Client: The target is an S1C family serine protease from Staphylococcus.

Target sequence: MLAEELEKKGEIQYPNTGIGIKNVSDLLPYERNLLKVPEDVQNGIVVEKLKENGLGKKSGLKIGDVVVELDSKSIQNNLQYRQIIFNHRQDLKTLSAKIYREGKSQEIKIKLK

Starting minibinder sequence: MSDEEDEKLPSEDYVRRNAGSPAHRAFVYTYLAEKAKSPRSRRRFERLGRRAARELDEEEARR

Consultant: Every structure and outcome we discuss is a computed prediction, with no binding measurements behind it.

Client: How does the binder fare with Tyr14Asn/Asn18Leu/Pro39Ser?

Consultant: It is inferior by the score to the starting design, which remains the parent. On the binder's second helix, Tyr14 rests against target Tyr30, and the shorter Asn14 gives up that contact. Leu18 still meets the ring, as Asn18 does, and binder Pro10 joins it. Position 39 has no steady contact either way. The lost packing at 14 may contribute, but it isn't isolated.

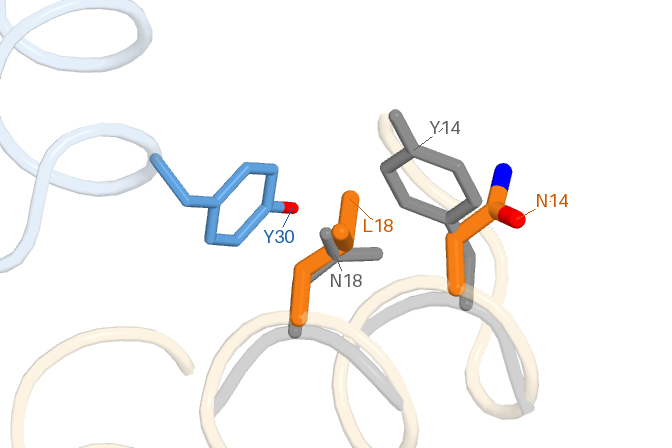
Binder Asn18Leu/Tyr14Asn beside target Tyr30, with old side chains gray, new ones orange and target residues blue. These views use one predicted model apiece and draw its polar contacts as dashes; the text follows the consensus of the predictions, so the two can differ.

Client: What about His24Lys/Val28Met/Tyr31Asn?

Consultant: Computed binding goes down sharply, and the binder has no reliable placement. All three mutations lie on its third helix. In the parent, His24 hydrogen-bonds to target Glu31, and Val28 touches target Tyr30 and Glu31. Binder Tyr31 lies against target Leu34, Leu35, Ile63 and Gly64 while hydrogen-bonding to Glu102. A small asparagine probably cannot cover that largely nonpolar patch.

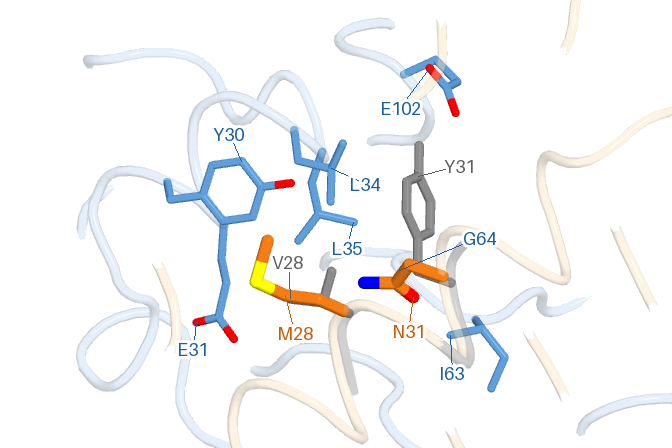
Binder Tyr31Asn/Val28Met, overlaid on the parent's pose, near target Tyr30, Glu31, Leu34 and Glu102.

Client: And Tyr14Phe/Val15Thr/His24Met?

Consultant: That is a large predicted loss, with no dependable bound structure. Methionine cannot reproduce the hydrogen bond from binder His24 to target Glu31, which is one possible cause. The other mutations remove a hydroxyl at 14 and add one at 15, where the parent only grazes target Tyr30.

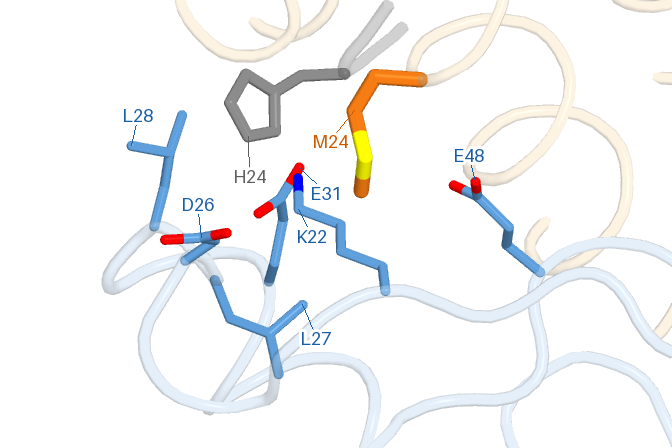
Binder His24Met with target residues including Leu27, Leu28 and Glu31.

Client: What does Asn18Glu/Glu34Phe do?

Consultant: It is far inferior by the score. Binder position 18 still touches target Tyr30, and position 34, on the third helix, still touches target Ile63. One site gains a negative charge and the other loses one, but the contacts don't explain the drop.

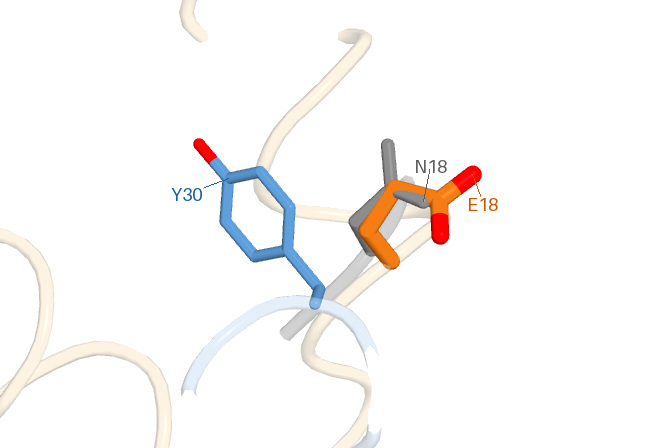
Binder Asn18Glu next to target Tyr30.

Client: How about Tyr14Met/Tyr31Phe?

Consultant: The predicted loss is large, and the binder's position becomes uncertain. Phenylalanine keeps the ring of binder Tyr31 but lacks the hydroxyl that bonds to target Glu102. That bond may matter, although the ring at 14 that meets target Tyr30 is removed too.

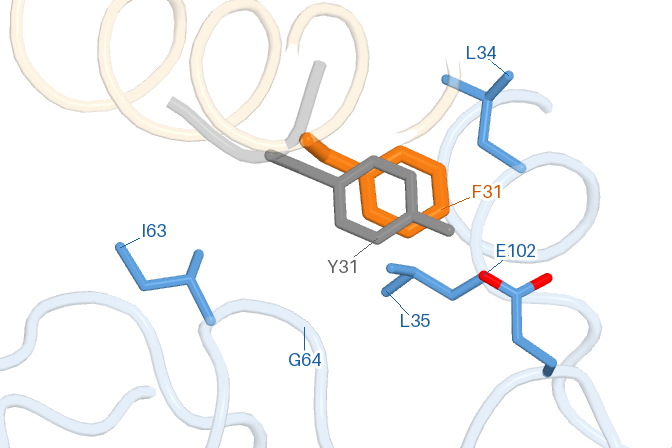
Binder Tyr31Phe among target Leu34, Leu35, Ile63, Gly64 and Glu102.

Client: What happens with Tyr14Pro/Glu34Phe?

Consultant: Computed binding goes down. Pro14 only brushes target Tyr30, and Phe34 leans on target Lys62, whereas the parent's glutamate meets Ile63. Proline also lacks the backbone hydrogen used in helical bonding, so it could disturb the binder's second helix.

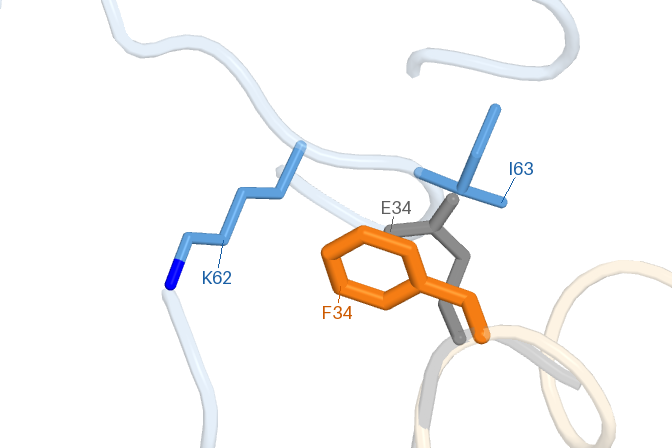
Binder Glu34Phe beside target Lys62 and Ile63.

Client: And Val15Ile/Asn18Arg/Glu34Leu?

Consultant: This candidate is inferior by the score. The mutated sites keep their partners: Ile15 grazes target Tyr30, Arg18 lies against it, and Leu34 meets target Ile63. Elsewhere, binder Phe27 loses contact with target Glu31, which may reflect a shift in how the third helix sits.

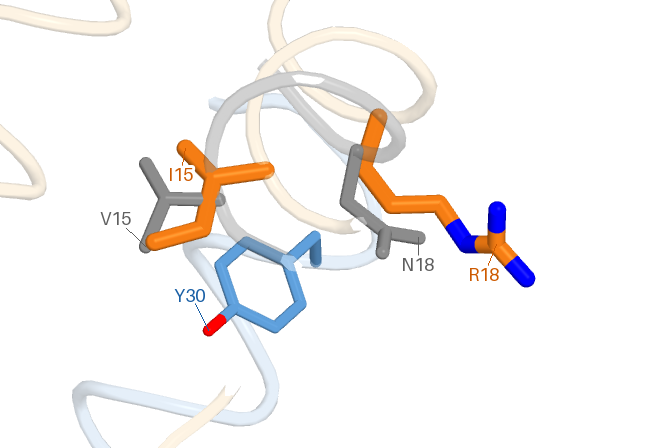
Binder Asn18Arg/Val15Ile around target Tyr30.

Client: What comes of Glu34Ser/Lys35Asp?

Consultant: A large predicted loss, with no trustworthy arrangement of the two chains. The parent's Lys35 forms a salt bridge with target Glu102. Aspartate reverses the charge and would be expected to repel that partner, while serine shortens the side chain next to target Ile63.

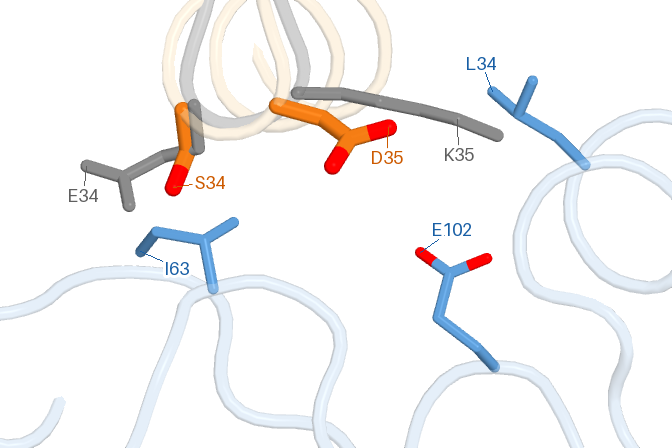
Binder Lys35Asp/Glu34Ser, superimposed on the parent's pose, with target Leu34, Ile63 and Glu102.

Client: How does Tyr14Trp/Phe27Tyr compare?

Consultant: Computed binding goes down steeply, and no clear docking emerges. The parent's Phe27, on the third helix, nestles among target Lys22, Glu31, Leu35, Val46 and Glu48. An added hydroxyl may be hard to accommodate there, though the bulkier tryptophan near target Tyr30 could also contribute.

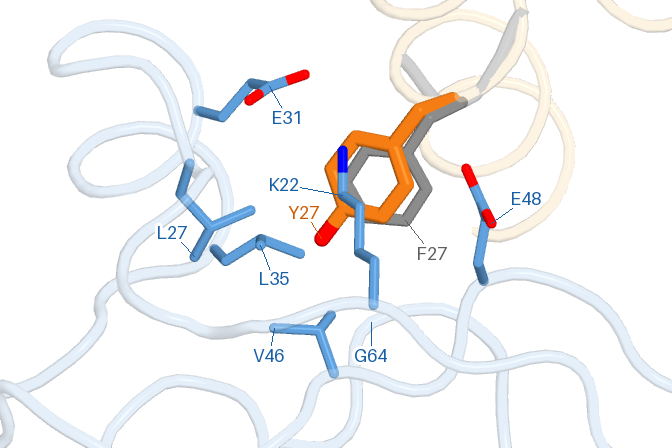
Binder Phe27Tyr, placed in the parent's pose, near target Lys22, Leu35, Val46 and Glu48.

Client: What about Ala19Val/Phe27Asp?

Consultant: By the score it is far inferior, and its placement is unreliable. Ala19, in a binder loop, only skims target Leu28 in the parent. Aspartate at 27 seems the likelier problem, since it replaces a ring with a negative charge near target Glu31 and Glu48.

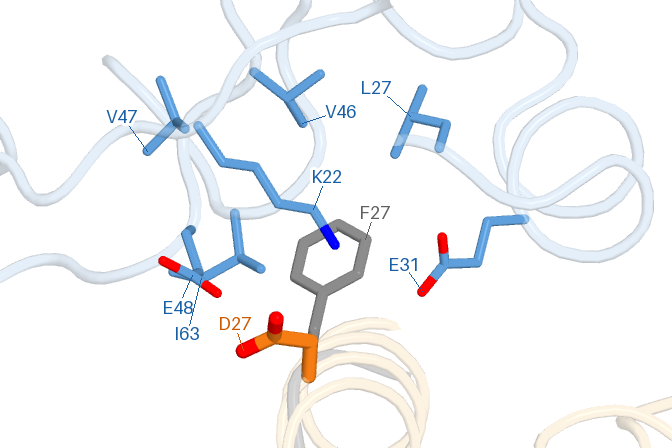
Binder Phe27Asp, overlaid on the parent's pose, near target Glu31, Val46 and Glu48.

Client: And Phe27Tyr/Glu34Ile?

Consultant: The predicted loss is again large, with no settled pose. Isoleucine changes the side chain beside target Ile63, so the cause is not isolated. Still, two candidates with different companion mutations now suggest that tyrosine fits poorly at binder position 27.

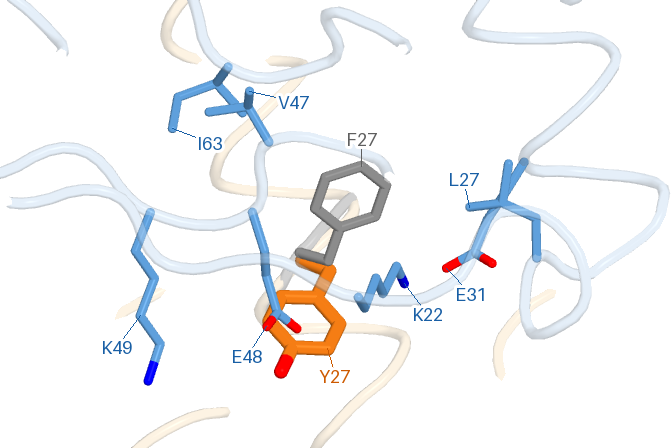
Binder Phe27Tyr, set in the parent's pose, with target Lys22, Leu27, Glu31 and Glu48.

Client: What is the result of Ala19Tyr/Phe27Leu/Lys35Ser?

Consultant: Computed binding goes down a long way, leaving the new contacts uncertain. Leucine is hydrophobic but lacks the broad, flat face of binder Phe27. Serine also cannot form the salt bridge to target Glu102, and tyrosine adds bulk to the binder's loop, so several effects may combine.

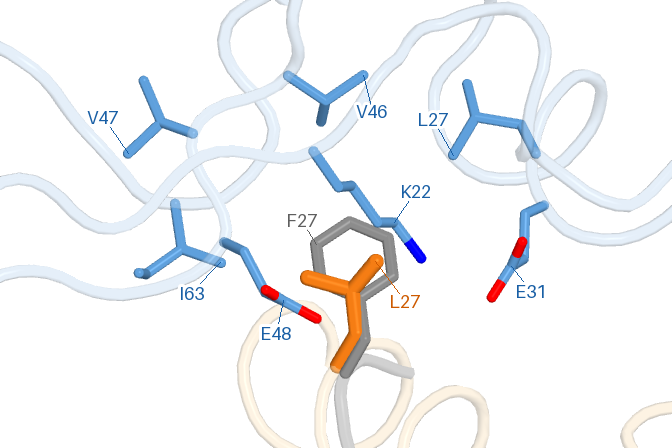
Binder Phe27Leu, superimposed on the parent's pose, near target Leu27, Val46 and Ile63.

Client: How about Phe27Glu/Val28Tyr/Lys35His?

Consultant: It is far inferior by the score and cannot be placed with confidence. Glutamate brings an acid toward target Glu31 and Glu48, and tyrosine may crowd the space where binder Val28 meets target Tyr30. Histidine, being mostly neutral, is probably a poor substitute for lysine opposite target Glu102.

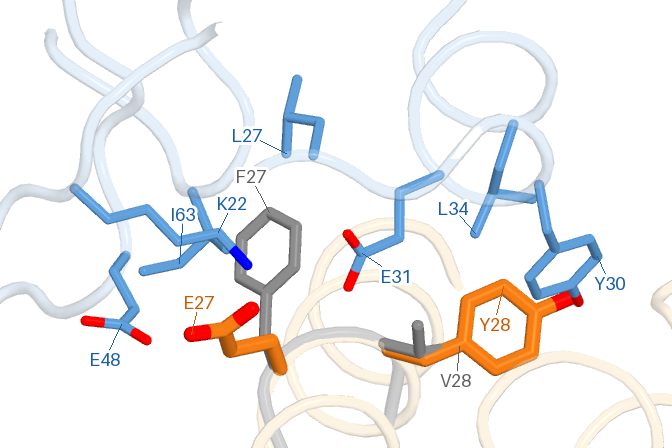
Binder Phe27Glu/Val28Tyr, laid over the parent's pose, with target Tyr30, Glu31, Leu34 and Glu48.

Client: What does Tyr14Glu/Thr30Ser do?

Consultant: It gives a predicted gain and replaces the starting design as the parent. Glu14 keeps the packing against target Tyr30 and adds a hydrogen bond to it, as suits a carboxylate near a tyrosine hydroxyl. Ser30, on the third helix, still touches target Ile63 despite losing a methyl group.

Nearby, binder Pro10 now reaches target Leu34, while binder Glu34 meets target Lys62 and hydrogen-bonds to the backbone of Ile63. These additions plausibly explain the gain, but neither mutation can take the credit alone.

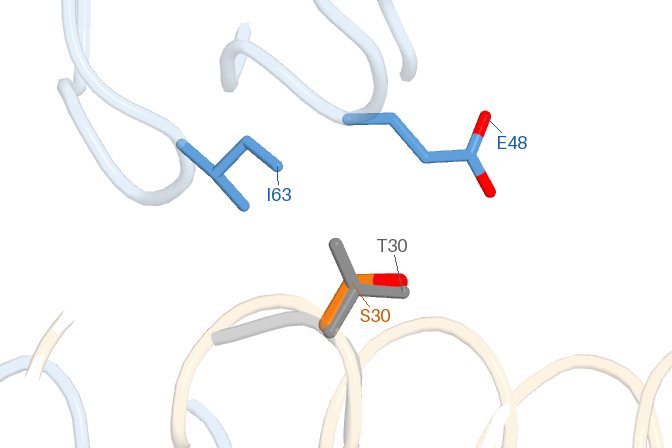
Binder Thr30Ser beside target Glu48 and Ile63.

Client: And Val15Tyr/Ala19Phe/Glu34Leu on that parent?

Consultant: Computed binding goes down sharply, with no reliable pose. Leucine's side chain cannot make the hydrogen bond that binder Glu34 forms with the backbone of target Ile63. The other mutations put large rings where small residues only graze target Tyr30 and Leu28, and these may not fit.

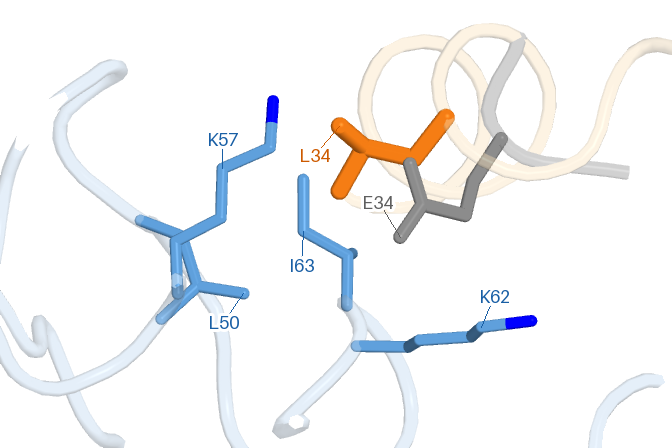
Binder Glu34Leu, overlaid on the parent's pose, with target Leu50, Lys57, Lys62 and Ile63.

Client: What about Met1Ser/Gly20Lys/Glu34Asp?

Consultant: This candidate is superior by the score and becomes the parent. Asp34 keeps the hydrogen bond to the backbone of target Ile63 and rests against that residue instead of Lys62. The shorter acid may hold the bond with less flexibility. However, loop positions 1 and 20, which have no steady target contact before or after, could act indirectly. The gain comes even though binder Leu32 loses touch with target Leu34.

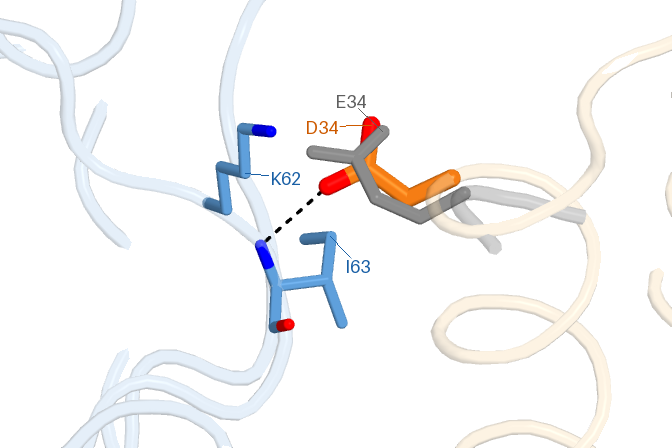
Binder Glu34Asp next to target Lys62 and Ile63.

Client: How does Asn18Phe/Asp34Leu fare?

Consultant: It brings a large predicted loss, and the bound arrangement is uncertain. Leucine removes the acid that bonds to the backbone of target Ile63, while phenylalanine replaces a small polar residue against target Tyr30. Either could be responsible.

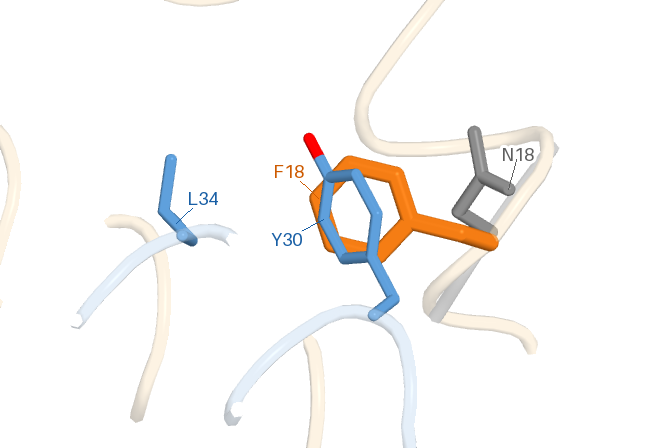
Binder Asn18Phe, placed in the parent's pose, near target Tyr30 and Leu34.

Client: And Glu14Arg/Phe27Thr?

Consultant: It is far inferior by the score, with no convincing placement, so the parent stays. Arginine reverses the charge of the residue bonded to target Tyr30. Threonine is probably too small to fill the space that binder Phe27 occupies among target Leu27, Leu35, Val46 and their charged neighbors.

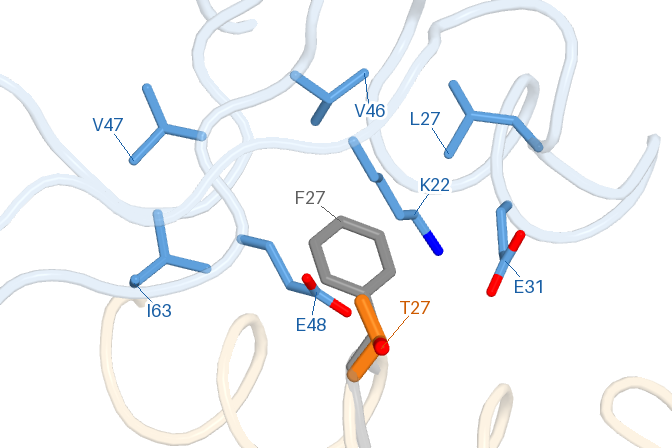
Binder Phe27Thr, superimposed on the parent's pose, near target Lys22, Leu27, Val46 and Glu48.

Client: Which design is best overall?

Consultant: The one carrying Met1Ser/Tyr14Glu/Gly20Lys/Thr30Ser/Glu34Asp. It is far superior to the starting design by the score, and its interface is predicted with confidence.

Final sequence: SSDEEDEKLPSEDEVRRNAKSPAHRAFVYSYLADKAKSPRSRRRFERLGRRAARELDEEEARR

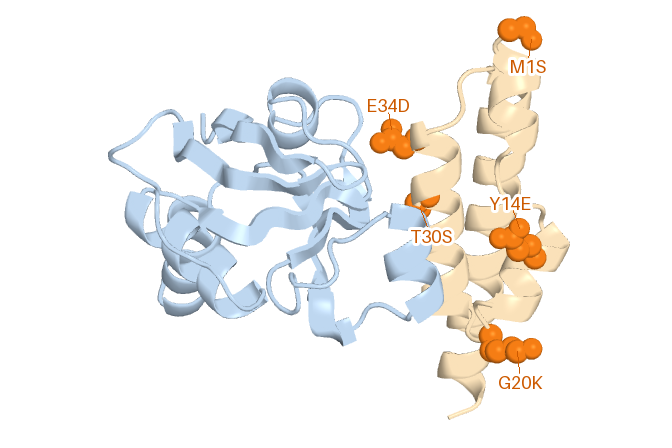
The whole final complex, with the target pale blue, the binder pale orange and side chains that differ from the start as orange spheres.

Client: So what does this target want from a binder?

Consultant: The predictions favor an interface carried by the binder's third helix, with two aromatic anchors. Phe27 sits among target Leu27, Leu35 and Val46. Tyr31 covers target Leu34, Leu35, Ile63 and Gly64, and hydrogen-bonds to Glu102 and the backbone of Leu34.

Around those rings, they favor matched polar partners: binder His24 for target Glu31, Lys35 for target Glu102, and an acid at 34, aspartate in the best design, for the backbone of target Ile63. Compact binder residues, Val28 and Ser30, complete the packing. On the second helix, Glu14 and Asn18 engage target Tyr30.

The predictions argue against replacing Phe27, even with tyrosine or leucine, putting hydrophobic side chains at 34, or giving up the polar bonds at 24, 31 and 35. Every candidate combines mutations, so these preferences for individual positions remain inferences.